Interviewer: Which surface of the target does the binder cover?

Designer: Mostly a group of strands, with nearby loops and a little helix, on a clan AA aspartic protease from Armatimonas sp. The binder, a 64-residue minibinder, meets it with its third helix and its C-terminal tail. All structures and effects here come from computational predictions, and none is confirmed by experiment.

Interviewer: Here are the starting sequences.

Target, possibly a single domain of the protease: MRISGSVSALSAEVTLSLVLSAGNRRDVAFVVDTGFLGALALPEADLERLGWRVFGQTEATLADGSSCTTLVYEARVAWGEGVLRVAALAMGDRPLLGTALLEECHLGIDFTEGGTVQITPLTR

Binder: MSKTQRKIFEKFYEELEELGFNEENIKKMLKLLAKKFGIQFALYFYFYLEKNGVDVDKLEVDFV

Each step mutates the incumbent, the best design so far, and only an improvement replaces it. What does binder Gln40→His do?

Designer: Gln40, in the third helix, touches target Ala39, Val86 and Ala100 and hydrogen-bonds to the backbone of Ala87. Predicted binding is reduced. Histidine keeps only the Ala100 contact, probably because its rigid ring cannot reach the backbone as glutamine's flexible amide does.

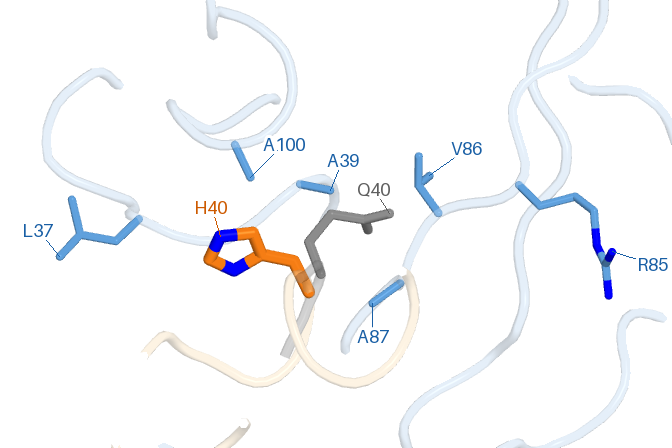
Binder Gln40→His near target Ala39, Val86, Ala87 and Ala100, with the old side chain gray, the new one orange and target residues blue. These views use one predicted model apiece and draw its polar contacts as dashes; only those that persist from model to model count as bonds in the text.

Interviewer: And Val64→Thr, at the binder's very end?

Designer: Val64 rests against target Thr58 and Glu59. Predicted binding is improved, so Thr64 enters the incumbent. It keeps those neighbors and also reaches target Gln57. Threonine has roughly valine's shape but carries a hydroxyl, which may suit these polar surroundings.

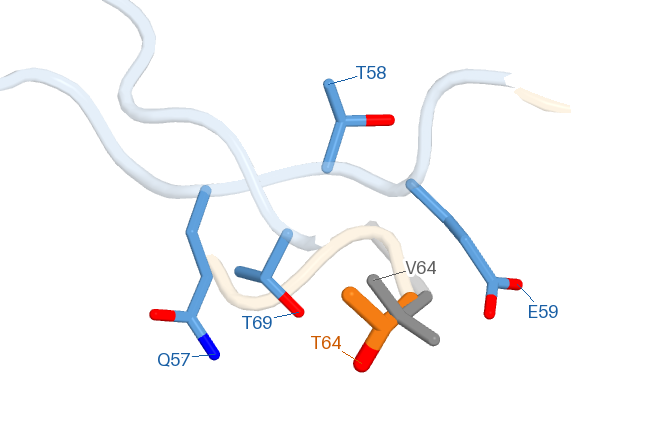
Binder Val64→Thr with target Gln57, Thr58 and Glu59.

Interviewer: What about its neighbor, with Phe63→Gly?

Designer: Binder Phe63 lies against target Phe55, Gln57 and Thr58, and its backbone hydrogen-bonds to that of Gln57. The mutation greatly reduces predicted binding. The backbone bond survives, but the ring's packing is gone and nearby contacts shuffle. The ring likely anchors the tail, and glycine also makes the chain floppier.

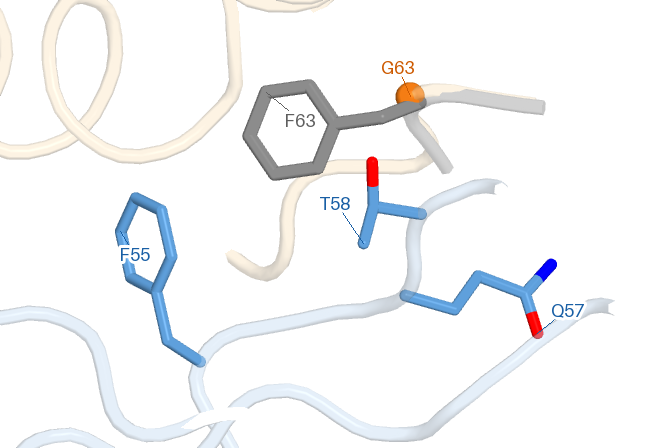
Binder Phe63→Gly with target Phe55, Gln57 and Thr58.

Interviewer: How does Val61→Phe fare?

Designer: Binder Val61 forms backbone hydrogen bonds with target Phe55 and Gln57, pairing like an extra strand. Predicted binding is reduced. The bonds remain and the new ring touches target Phe55, while binder Glu60 loses its contact there. Valine's branching close to the backbone favors an extended chain, which may matter more than added bulk.

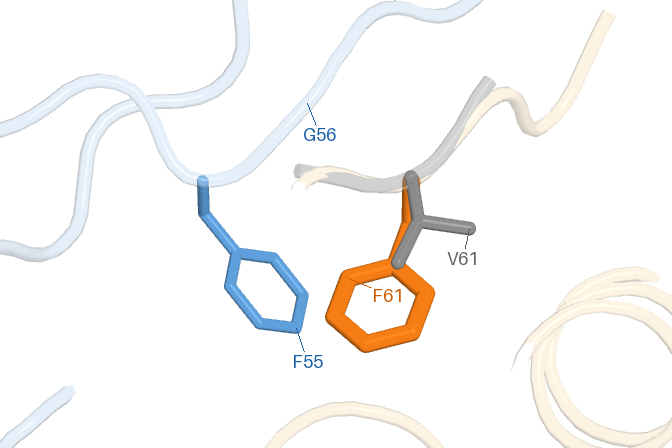
Binder Val61→Phe with target Phe55 and Gly56.

Interviewer: What happens with Lys58→Arg in the binder's tail?

Designer: Lys58 only grazes target Arg53. Predicted binding is essentially unchanged. Arginine keeps the positive charge and makes the same marginal contact.

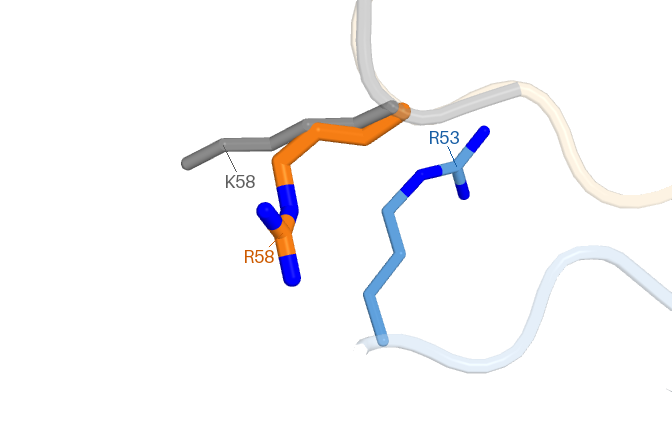
Binder Lys58→Arg with target Arg53.

Interviewer: And binder Val61→Asn?

Designer: Val61 is still paired with the backbone of target Phe55 and Gln57. With asparagine, predicted binding is reduced. It keeps the pairing and adds a hydrogen bond to the Phe55 backbone, but binder Glu60 and Asp62 lose their packing against target Phe55 and Gln57, respectively. Asparagine's weaker preference for strands may outweigh the extra bond.

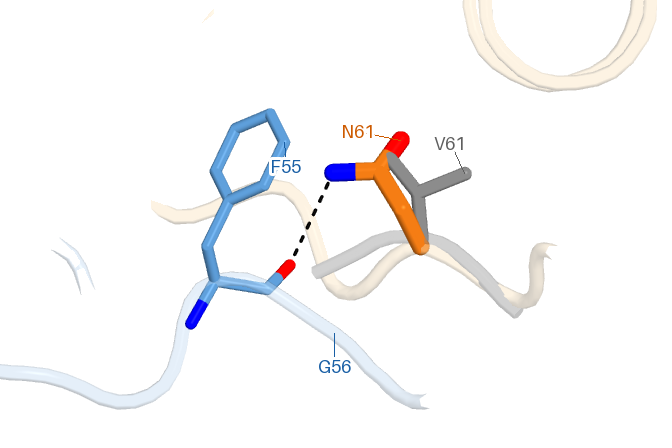
Binder Val61→Asn with target Phe55 and Gly56.

Interviewer: What does reversing a charge do, with binder Lys58→Asp?

Designer: The lysine sits at the fringe of target Arg53. Predicted binding stays about level. Despite the complementary charge, aspartate also just brushes the arginine, so this position seems too peripheral to matter much.

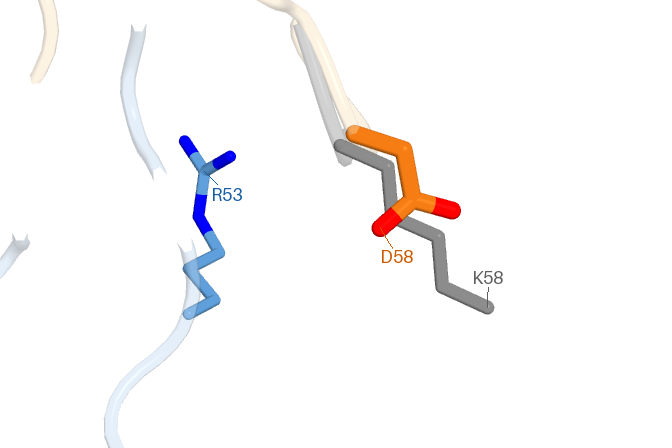
Binder Lys58→Asp with target Arg53.

Interviewer: Back in the binder's third helix, what about Tyr46→Lys?

Designer: Tyr46 hydrogen-bonds to target Arg53 and leans on Phe55. Predicted binding is improved, and Lys46 is carried forward. It still touches target Phe55 and forms a salt bridge with Glu74. Binder Asp57 now pairs with target Arg53, Ile39 reaches target Phe55, and Leu43 reaches target Glu74. Meanwhile, binder Leu59 loses its backbone bond to Arg53, and Glu60 its packing against Phe55. Lysine plausibly fits because it offers a greasy stem for the ring and a positive tip for the acid, though the rearrangement may contribute.

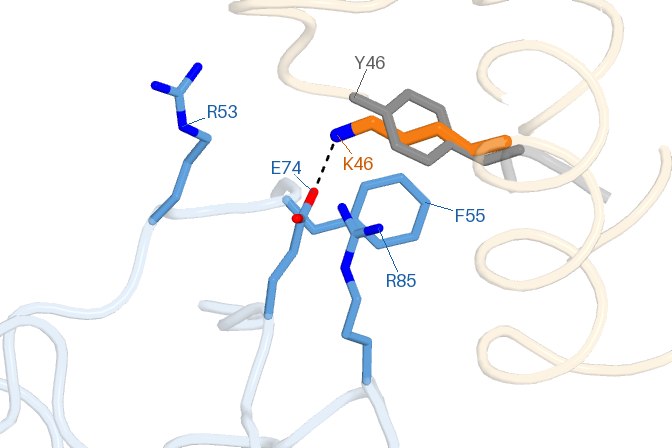
Binder Tyr46→Lys with target Arg53, Phe55, Glu74 and Arg85.

Interviewer: One helical turn away, how does Leu43→Ile do?

Designer: Binder Leu43 nestles among target Phe55, Glu74, Val86 and Ala87. Predicted binding is sharply reduced. Isoleucine keeps Phe55 and Ala87 and picks up Arg85, but loses Glu74 and Val86, and other contacts shift. The two side chains are isomers, so the site appears sensitive to shape, here the position of the branch.

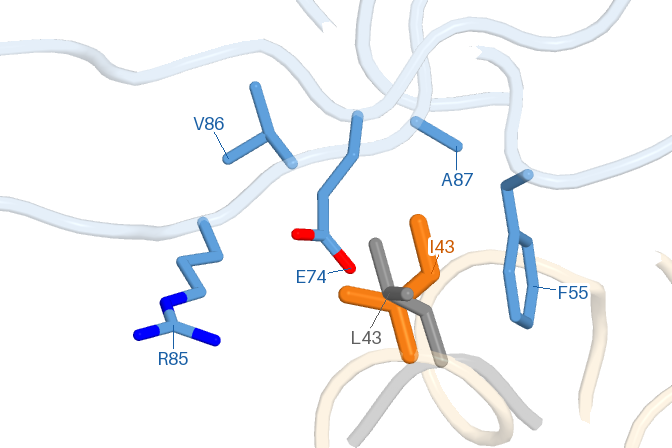
Binder Leu43→Ile with target Phe55, Glu74, Arg85, Val86 and Ala87.

Interviewer: And Leu43→Glu at the same binder position?

Designer: The leucine fills a mostly nonpolar patch made by target Phe55, Val86 and Ala87, bordered by Glu74. Predicted binding is greatly reduced. The complex has no reliable predicted arrangement, so I cannot describe new contacts. Burying a negative charge there, beside another acid, would presumably be costly.

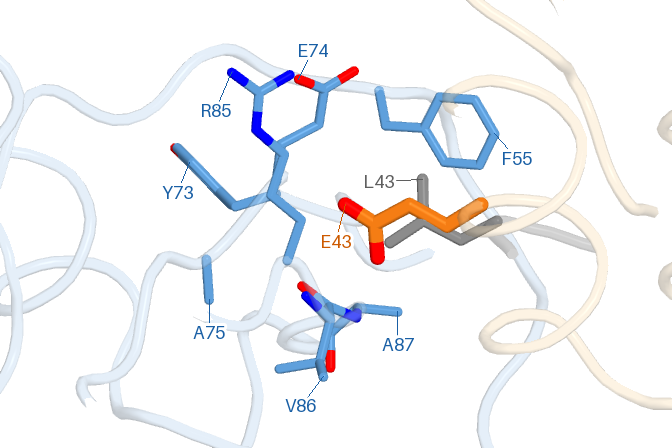
Binder Leu43→Glu with target Phe55, Glu74, Val86 and Ala87.

Interviewer: What comes of Phe63→His in the tail?

Designer: Binder Phe63 supplies packing against target Phe55, Gln57 and Thr58, plus its backbone bond to Gln57. There is a large reduction in predicted binding. Histidine hardly reaches Gln57, and binder Ile39 loses target Thr58. Taken with glycine, this suggests the site needs a large hydrophobic side chain, which a smaller, polar ring cannot replace.

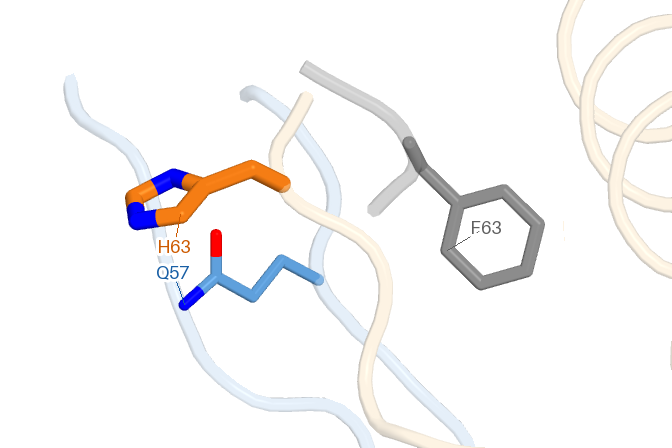
Binder Phe63→His with target Gln57, the old binder laid onto the new pose.

Interviewer: How about binder Leu43→Phe?

Designer: Leu43 again starts out against target Phe55, Glu74, Val86 and Ala87. Predicted binding is heavily reduced. Phenylalanine keeps all those neighbors and adds Val72, but binder Ile39 loses target Phe55 and Glu60 loses target Val54, while the tail picks up other contacts. The ring may crowd the interface. All three replacements point to a need for leucine's particular size, shape and nonpolar character.

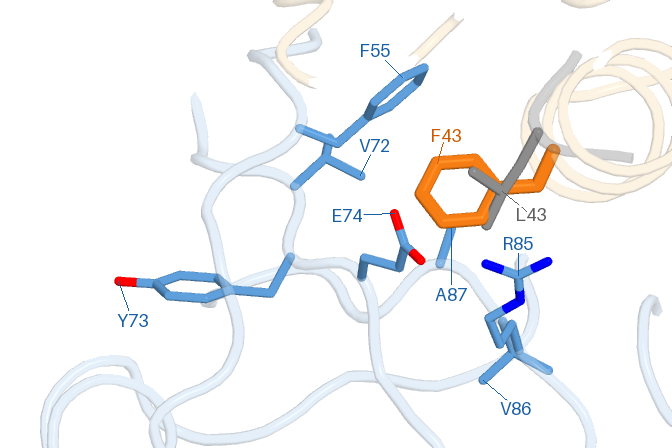
Binder Leu43→Phe with target Phe55, Val72, Glu74, Val86 and Ala87.

Interviewer: What does binder Val61→Glu do?

Designer: The valine holds its backbone pairing with target Phe55 and Gln57. Glutamate leaves predicted binding much reduced. The same hydrogen bonds persist, so the contacts do not explain the drop. All three replacements lack valine's branching near the backbone, and this one adds charge between binder Glu60 and Asp62, but those are only possible causes.

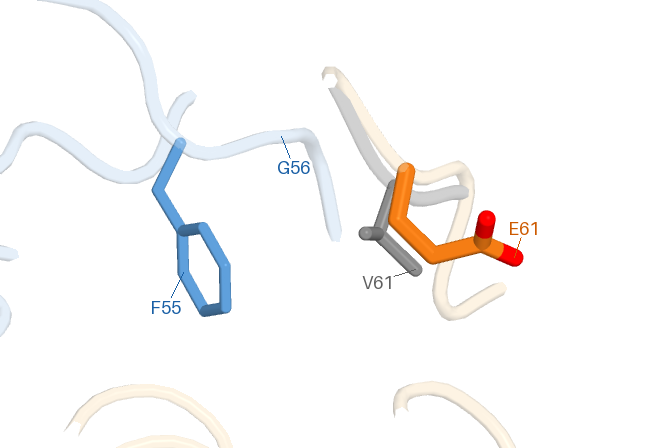
Binder Val61→Glu with target Phe55 and Gly56.

Interviewer: And Leu59→Met, also in the tail?

Designer: In the incumbent, binder Leu59 only skims target Val54 and Phe55. Predicted binding is about the same. Methionine just brushes Phe55, so one marginal hydrophobic contact seems to stand in for another.

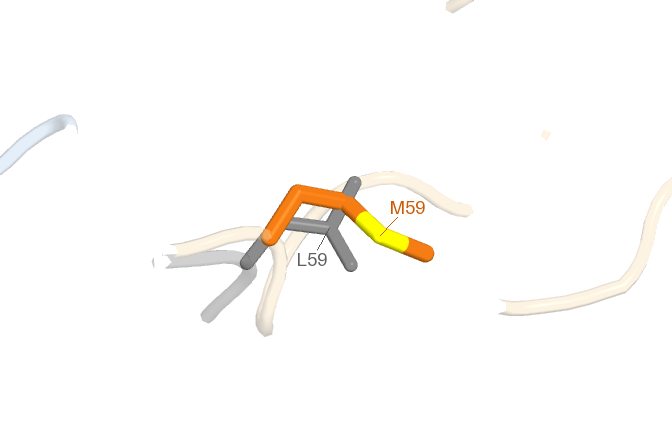
Binder Leu59→Met, with no target residue close enough to be drawn.

Interviewer: What is the effect of binder Asp57→Ser?

Designer: Asp57 forms a salt bridge with target Arg53. The mutation leaves predicted binding essentially unchanged. Serine loses the bridge and scarcely contacts the arginine. A charge pair between loops may be worth little when water competes for both partners.

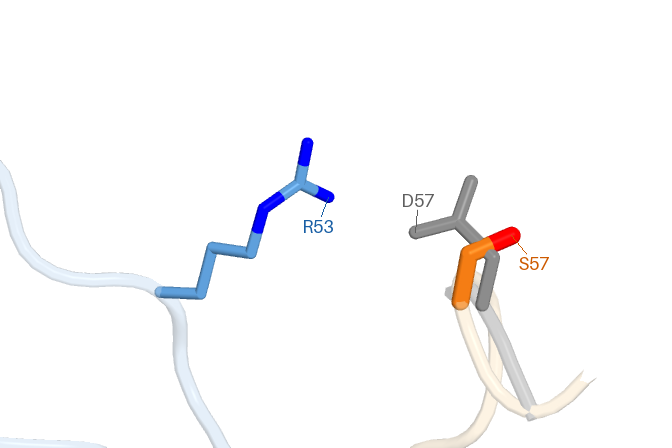
Binder Asp57→Ser with target Arg53.

Interviewer: What about binder Glu60→Ile?

Designer: Glu60 rests against target Val54. Predicted binding hardly moves. Isoleucine keeps that contact, and binder Asp62 gains a hydrogen bond to target Gln57. A more hydrophobic side chain apparently finds little extra to bury here.

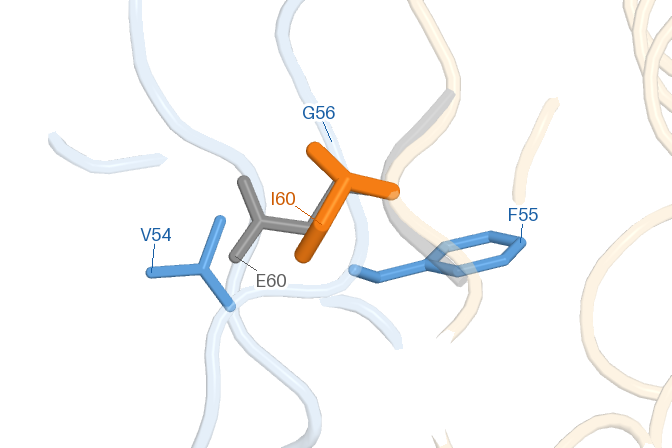
Binder Glu60→Ile with target Val54, Phe55 and Gly56.

Interviewer: And Glu60→Lys?

Designer: That replaces the same binder glutamate beside target Val54. Predicted binding is effectively unchanged. Lysine makes only glancing contact with target Val54 and Phe55, and binder Asp62 again bonds to target Gln57. With acidic, basic and nonpolar residues performing alike, this side chain probably contributes little.

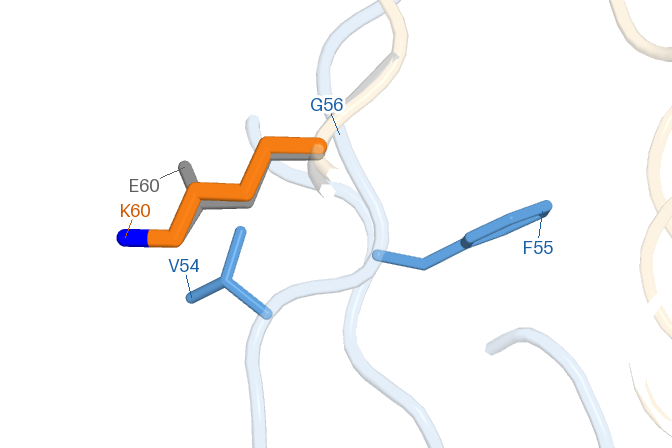
Binder Glu60→Lys with target Val54, Phe55 and Gly56.

Interviewer: How does Phe47→Glu fare in the third helix?

Designer: Binder Phe47 lies against target Glu74 and Arg85. Predicted binding is improved, and Glu47 joins the incumbent. The glutamate itself only grazes Arg85, with no salt bridge. However, binder Gln40 gains a hydrogen bond to that arginine's backbone, binder Leu43 now contacts it too, and binder Tyr44 reaches target Leu84. Removing the bulky ring may let the helix settle against this strand, and a negative charge may suit the nearby arginine.

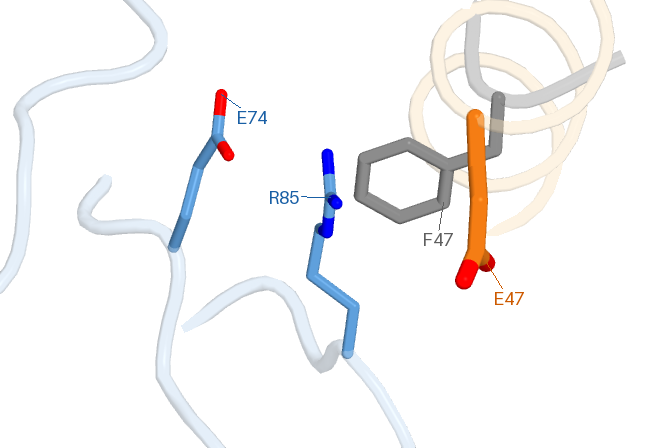
Binder Phe47→Glu with target Glu74 and Arg85.

Interviewer: With that incumbent, what does binder Asp57→Ser do?

Designer: Asp57 still has its salt bridge to target Arg53. Once more, predicted binding is about the same. This time the serine has a backbone hydrogen bond with Arg53 in place of the bridge, which again looks dispensable. The incumbent keeps Asp57.

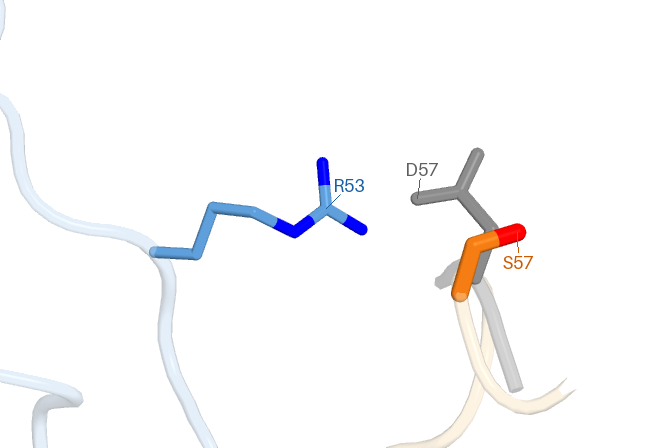
Binder Asp57→Ser with target Arg53.

Interviewer: Which design is best overall?

Designer: The one carrying Tyr46→Lys/Phe47→Glu/Val64→Thr. Its predicted binding is greatly improved over the start, and its interface is modelled with confidence.

Final binder: MSKTQRKIFEKFYEELEELGFNEENIKKMLKLLAKKFGIQFALYFKEYLEKNGVDVDKLEVDFT

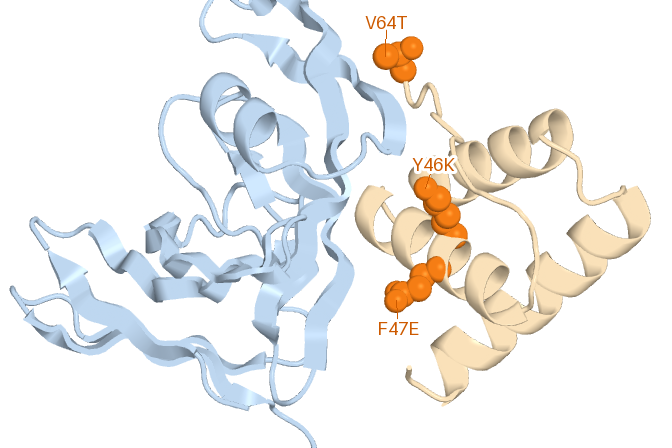
The whole final complex, with the target pale blue, the binder pale orange and the side chains that differ from the start as orange spheres.

Interviewer: So what does this target want from a binder?

Designer: The predictions favor a well-fitted helix and a strand-like tail meeting around target Phe55. On the binder's helix, they favor leucine at 43 for the patch around target Phe55, Val86 and Ala87, and glutamine at 40 to reach the target backbone. Lysine at 46 complements target Glu74, and glutamate is preferred to phenylalanine at 47, near target Arg85. Binder Ile39, against target Phe55, Thr58 and Val72, and Glu50, paired with target Arg85, also contribute contacts, though neither is varied here.

In the binder's tail, the predictions favor valine at 61 for backbone pairing, phenylalanine at 63 as a hydrophobic anchor, and threonine at 64 beside target Thr58 and Glu59. Binder positions 57 to 60 tolerate the mutations tried. What the predictions disfavor is a change of shape or charge at 43, a smaller or more polar residue at 63, histidine at 40, and trading away valine at 61, even for a residue that adds a contact.